# A minibinder against a bacterial acyl-CoA thioesterase

The starting design is an 81-residue minibinder that rests its first two helices and a short strand against a bacterial acyl-CoA thioesterase. Structures and effects on binding are all a computational model's estimates, and none has been measured.

Target sequence: MKTFQNVATFRVRYADTDRMGFLYNGNYLTLFEIGRTELMRTHDMNYRKMEDEGFMLPLTQAYAKYNHPAYYDDVLEIQAALEYTGGALLRFNYNILKDNTIITNGFTEHIFMNSKSRKPMKPPKFFLDIINENN

Starting design: DEELREWAREIIAEVEEVLARDGEAFIESFVPVLQKIQSFLIRVGRRDNGIHIRAPNEDTIPESKAYLREQLDALRAWLAE

Backbone model:
Amino acid sequence: MKTFQNVATFRVRYADTDRMGFLYNGNYLTLFEIGRTELMRTHDMNYRKMEDEGFMLPLTQAYAKYNHPAYYDDVLEIQAALEYTGGALLRFNYNILKDNTIITNGFTEHIFMNSKSRKPMKPPKFFLDIINENN
Amino acid sequence: DEELREWAREIIAEVEEVLARDGEAFIESFVPVLQKIQSFLIRVGRRDNGIHIRAPNEDTIPESKAYLREQLDALRAWLAE
């Protein structure tokens, strides 16, 4: 069974930190987005391809657990893994690491939706072909 | 400490502005602002170490606003101490 995952790196910049010098906690969803976007690109499922076929992939829910802070100039590893079990829902699971320690983990859930009608629908054929290719 | 309180006041103002929005403007603004206030509450010990966000839709805006007001009330209570 093919596993769909990706690892990206991110260096914390001054603009990413809050007034107290911590990586702003709101940016963790942005880091999740970086991870899933790269995952999708690496496996030929990128958002541009979705948009070209008339699909949207809006967020339905998100979860993040903040175990340890991150600071300016930290280098973080963003691990993302795709989870698809059928239907219109798509889930991504994440770990963010600093020095091999998980500092944040979580997930996002998304729904395949027609861009014009704004109604849920099954994933595009190219996505299903990729998911099923090595099964 | 006083810098944290100024930061809290800025978050309160941002949350209040989002609560005044309607329709798509509210929907688009909800997740970022909720994450911001929840993250602050975690940092000051008023919320468990995680966030769980459900994105609003046209039918769930009132529920989402009510939840956001709960977070706002918690932050105001912290600030009053």

The binder's first helix meets a target loop: L4 and W7 lie against target M20, W7 also reaches D18 and Y24, and E10 forms a salt bridge with R19. The second helix brings Q35, K36, S39, I42 and R43 to a surface that includes target D18, M20, F22, Y24, N25, G26, L29 and Y66. Further along, binder N49, I51, I53 and A55 make backbone hydrogen bonds with target Y66, A64, A62 and T60, respectively, as neighbouring strands do in a β-sheet.

Each mutant is built on the current lead, initially the starting design, and compared with it.

## 1. G50H and A55V

Together, G50H and A55V seem to help predicted binding. Binder G50, in the strand, only grazes target A64 and K65, whereas histidine has a ring to lay against Y63 and K65. In the loop just beyond the strand, V55 keeps alanine's backbone hydrogen bond and side-chain contact with target T60, and its branched hydrocarbon also reaches L59.

Both mutations cover more target surface, so this comparison alone cannot divide the credit. The double mutant becomes the current lead.

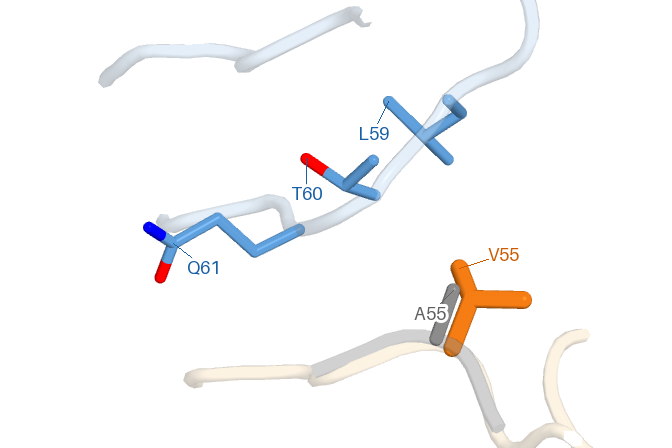
A55V near target L59, T60 and Q61, with the old side chain in gray, the new one in orange and the target's residues in blue. The close-ups each come from a single predicted structure, whose polar contacts are dashed; the discussion ignores those that don't recur across predictions.

## 2. E3K

Introducing E3K gives no shift in predicted binding. Binder E3, early in the first helix, just brushes target R19, and lysine makes no lasting contact. Reversing a charge near an arginine could be costly, but this glutamate is probably too peripheral to matter. The lead keeps E3.

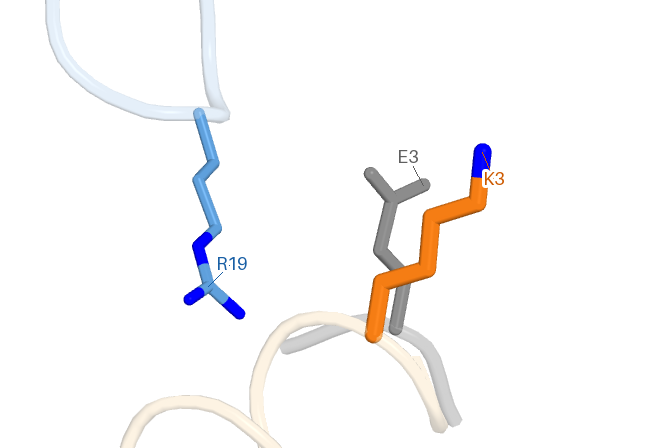
E3K beside target R19.

## 3. Q35L

After Q35L, the binder is predicted to hold the target far more tightly than the current lead does. Glutamine at this second-helix position sits against target G26 and L29 and hydrogen bonds to the G26 backbone. Leucine contacts the same residues without the hydrogen bond, and binder S39 loses its contact with target N25.

A glycine and a leucine offer a largely nonpolar surface. Covering it with hydrocarbon is plausibly worth more than a hydrogen bond from an amide that must first shed its water. L35 is carried forward.

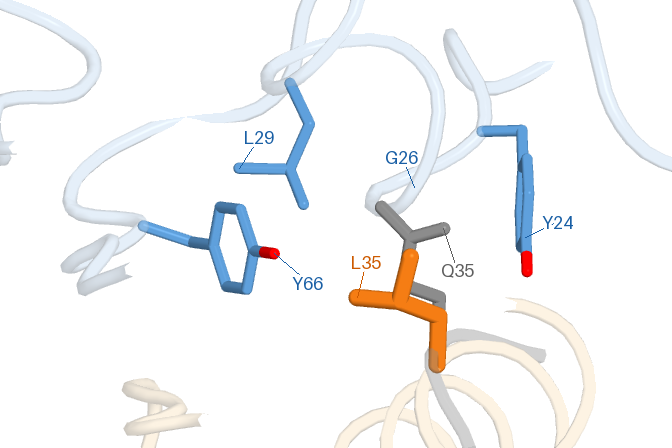
Q35L among target Y24, G26, L29 and Y66.

## 4. S39P

S39P appears to hurt predicted binding badly. Serine, in the second helix, rests against target Y24, and proline touches both Y24 and N25. Other contacts appear too, from binder W7 to target Y24, I51 to L29 and H52 to Q61, while binder L35 loses touch with target G26.

The added contacts do not explain the decline. Proline lacks the backbone NH that a helix needs, so it may distort the segment that positions L35. The mutant is discarded.

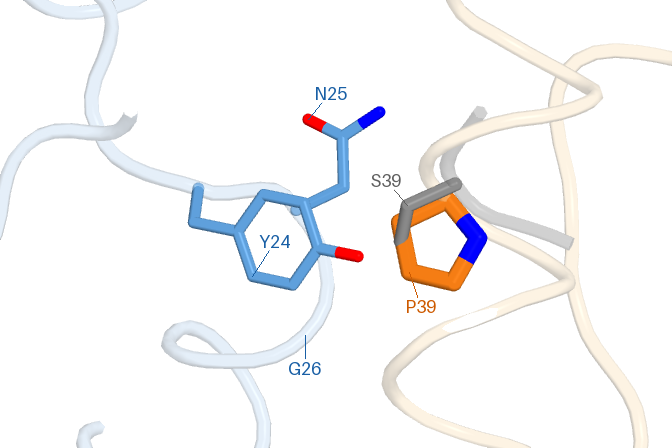
S39P next to target Y24, N25 and G26.

## 5. I42T

With I42T comes a decline in predicted binding. Binder I42 extends from the second helix to the aromatic side chain of target Y66. Threonine loses that contact and only skims target N25. It is branched like isoleucine but shorter and more polar, which suggests that this spot needs enough hydrocarbon to reach the tyrosine. I42 stays.

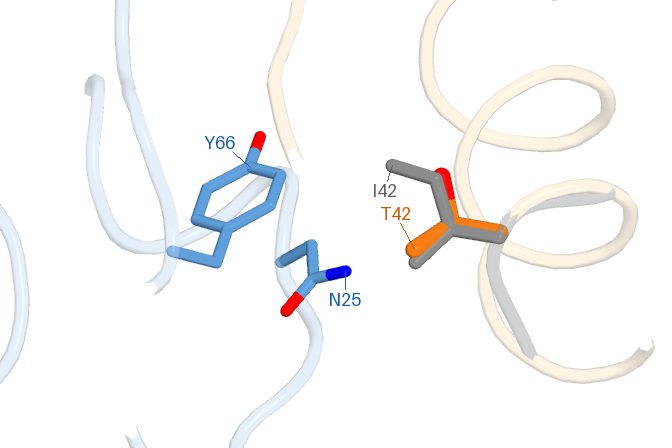
I42T with target N25 and Y66.

## 6. S39N

S39N gives a modelled grip tighter than the current lead's. Where serine simply leans on target Y24, asparagine lies against Y24 and N25 and forms hydrogen bonds with D18, N25 and the N25 backbone. Elsewhere, binder R43 gains a hydrogen bond to the target L23 backbone, L4 settles against target M20, and I51 against target Y63.

Asparagine reaches further than serine, and its amide can both donate and accept hydrogen bonds, which likely suits this polar patch. Proline also reaches N25 but offers no such chemistry. N39 joins the lead.

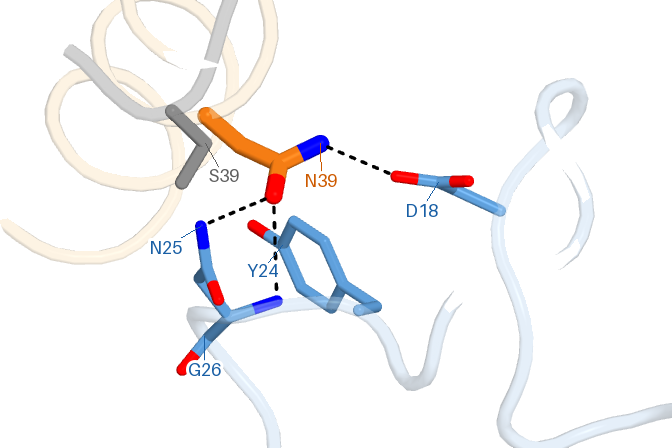
S39N among target D18, Y24, N25 and G26.

## 7. R43K

R43K seems to do great harm to predicted binding. Arginine, in the second helix, forms a salt bridge with target D18, lies along M20 and F22, and hydrogen bonds to the L23 backbone. Lysine keeps the salt bridge and the M20 contact but loses F22 and L23. Binder N39 also loses its hydrogen bonds to target D18 and the N25 backbone.

Positive charge alone is apparently not enough. Arginine's broad, flat guanidinium group can engage several partners at once, and may hold the surrounding polar network in place. The lead retains R43.

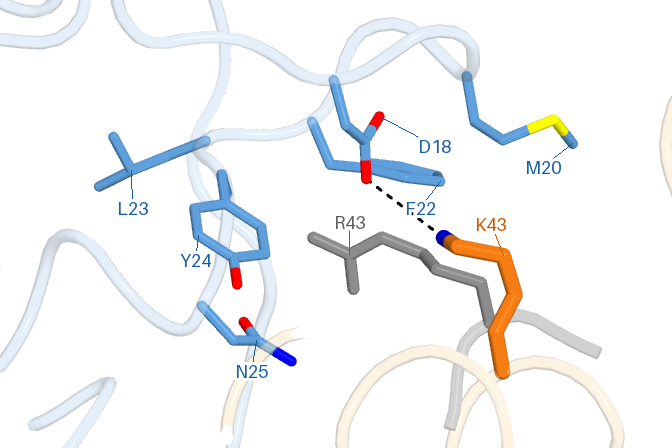
R43K with target D18, M20, F22, L23, Y24 and N25.

## 8. E81Q

Making E81Q leaves predicted binding where it was. This is the binder's last residue, and neither glutamate nor glutamine stays in contact with the target, so removing the side-chain charge presumably has little to act on. E81 is kept.

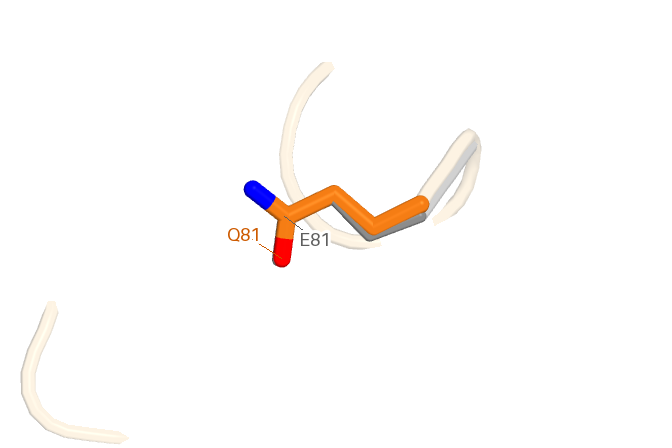
E81Q, with no target residue close enough to be drawn.

## 9. H50G

After H50G, the binder is expected to hold on about as tightly as the current lead. Restoring glycine trades the histidine's contacts with target Y63 and K65 for glancing ones with A64, K65 and Y66, while binder R54 comes to rest on target Q61.

The histidine is thus dispensable in this background. That points to A55V as the likelier source of the first mutant's gain, although the lead has changed since then. H50 remains in the lead.

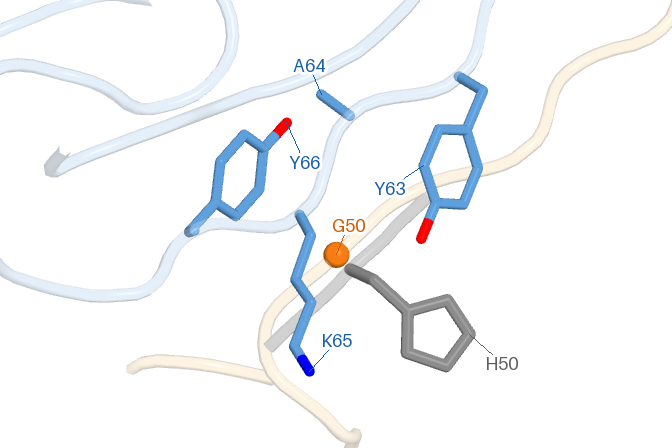
H50G alongside target Y63, A64, K65 and Y66.

## 10. S64A

S64A appears not to matter for predicted binding. Binder position 64 lies in the third helix and has no persistent contact with the target as either serine or alanine. Alanine generally favors helices, but any such benefit does not show here. The lead is unchanged.

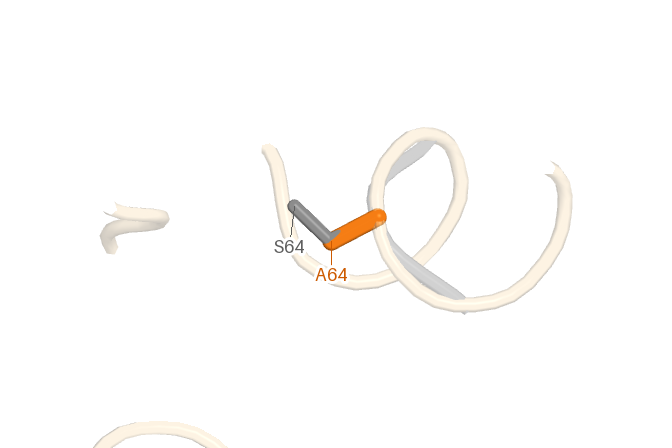
Binder mutation S64A, with no target residue near enough to be shown.

## 11. R54K

Introducing R54K produces no change in computed binding. Binder R54 sits in the strand and only brushes target T60 and Q61, as does lysine. The same swap that is so costly at position 43 is tolerated here, probably because this arginine has no network of partners to lose. R54 stays.

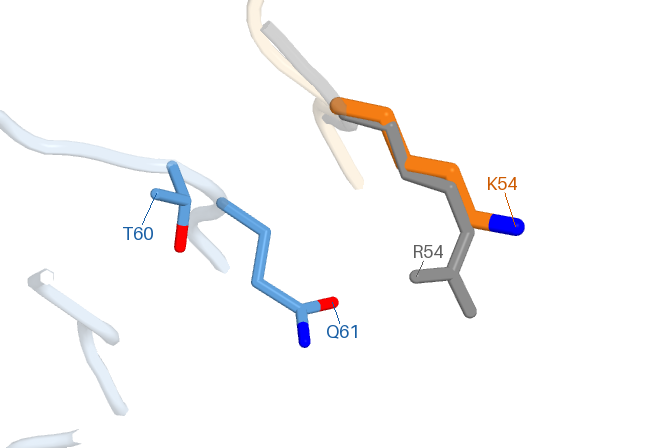
R54K near target T60 and Q61.

## 12. R54H

With R54H, the modelled hold on the target is about as firm as the current lead's. Histidine replaces arginine's faint contacts with target T60 and Q61 with a closer one to Q61. Neither gaining that contact nor giving up a full positive charge seems to count for much, and the mutation is not adopted.

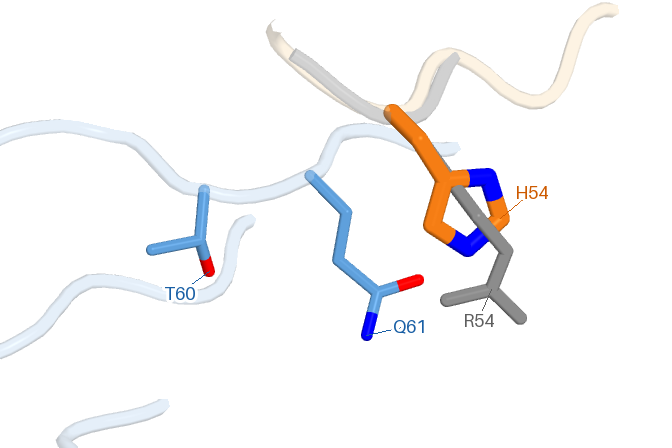
R54H near target T60 and Q61.

## 13. I51M

I51M seems to make no difference to predicted binding. Binder I51, in the strand, nestles against target Y63, A64 and Y66 and shares a backbone hydrogen bond with A64. The longer methionine keeps all of this and also reaches target L29 and A62, while binder N39 lies less snugly against target N25.

The extra reach may be offset by that loss, or by the cost of ordering a flexible side chain. The lead keeps I51.

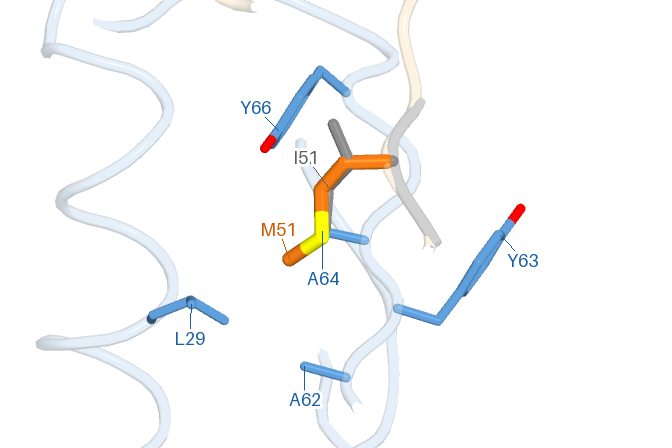
I51M among target L29, A62, Y63, A64 and Y66.

## 14. I53V

Making I53V brings no shift in expected binding. Binder position 53 meets target A62 through a backbone hydrogen bond, which valine preserves. Both side chains are β-branched and well suited to a strand, so isoleucine's extra carbon appears unimportant. I53 is retained.

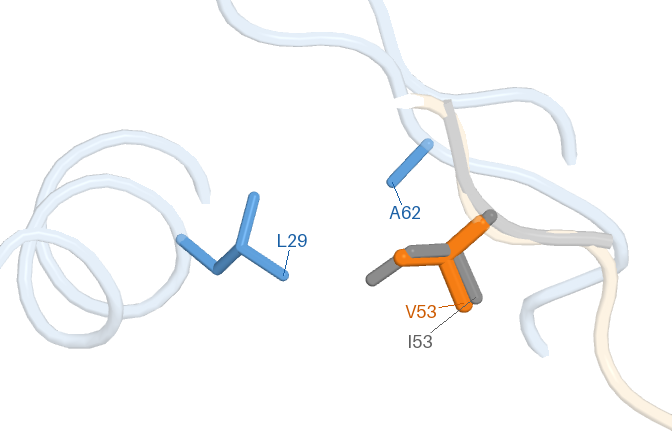
I53V beside target L29 and A62.

## 15. H50N

After H50N, the binder is predicted to grip about as well as the current lead. Asparagine lies against target Y63 and K65 just as histidine does. Since glycine is tolerated too, this strand position seems to ask little of its side chain. The lead keeps H50.

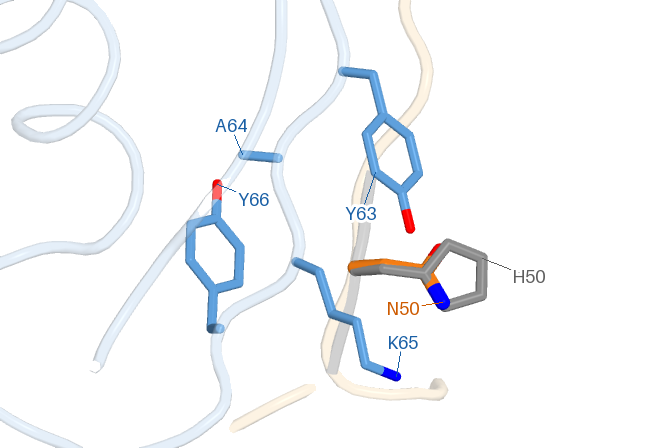
H50N alongside target Y63, A64, K65 and Y66.

## 16. R54G

R54G seems to leave predicted binding unaffected. Even without a side chain, binder position 54 keeps its marginal contact with target T60 and Q61. Together with the lysine and histidine mutants, this suggests that the side chain contributes little. R54 is kept.

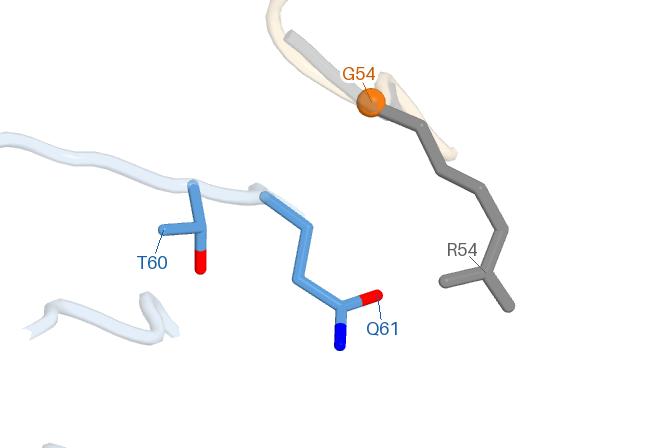
R54G near target T60 and Q61.

## The resulting design

The best design overall is mutant 6, which carries Q35L, S39N, G50H and A55V. It is predicted to bind far better than the starting design, and the model is confident of its interface.

Final sequence: DEELREWAREIIAEVEEVLARDGEAFIESFVPVLLKIQNFLIRVGRRDNHIHIRVPNEDTIPESKAYLREQLDALRAWLAE

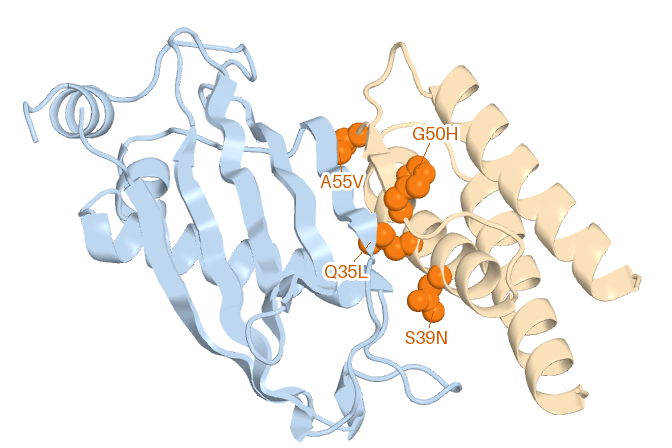
The whole final complex, with the target in pale blue, the binder in pale orange and the side chains that differ from the start as orange spheres.

## What this target wants from a binder

The predictions favor a second helix that matches the mixed surface beneath it. Its nonpolar anchors are leucine at 35, over target G26 and L29, and isoleucine at 42, against target Y66. Its polar core is asparagine at 39 and arginine at 43, which share target D18 and bond to the target backbone at N25 and L23, respectively.

The binder's strand pairs with the target from T60 to Y66 through its backbone, and tolerates the substitutions tried at 50, 51, 53 and 54. Valine at 55, reaching target L59, is probably useful, though it is never tested alone. Binder L4, W7 and E10 cover the target loop around R19 and M20, but their importance is untested.

The predictions argue against proline at 39, lysine at 43 and small or polar replacements for the anchors, such as threonine at 42 or glutamine at 35. They show no benefit from the changes at peripheral binder positions 3, 64 and 81, and extra contacts alone do not reliably improve modelled binding.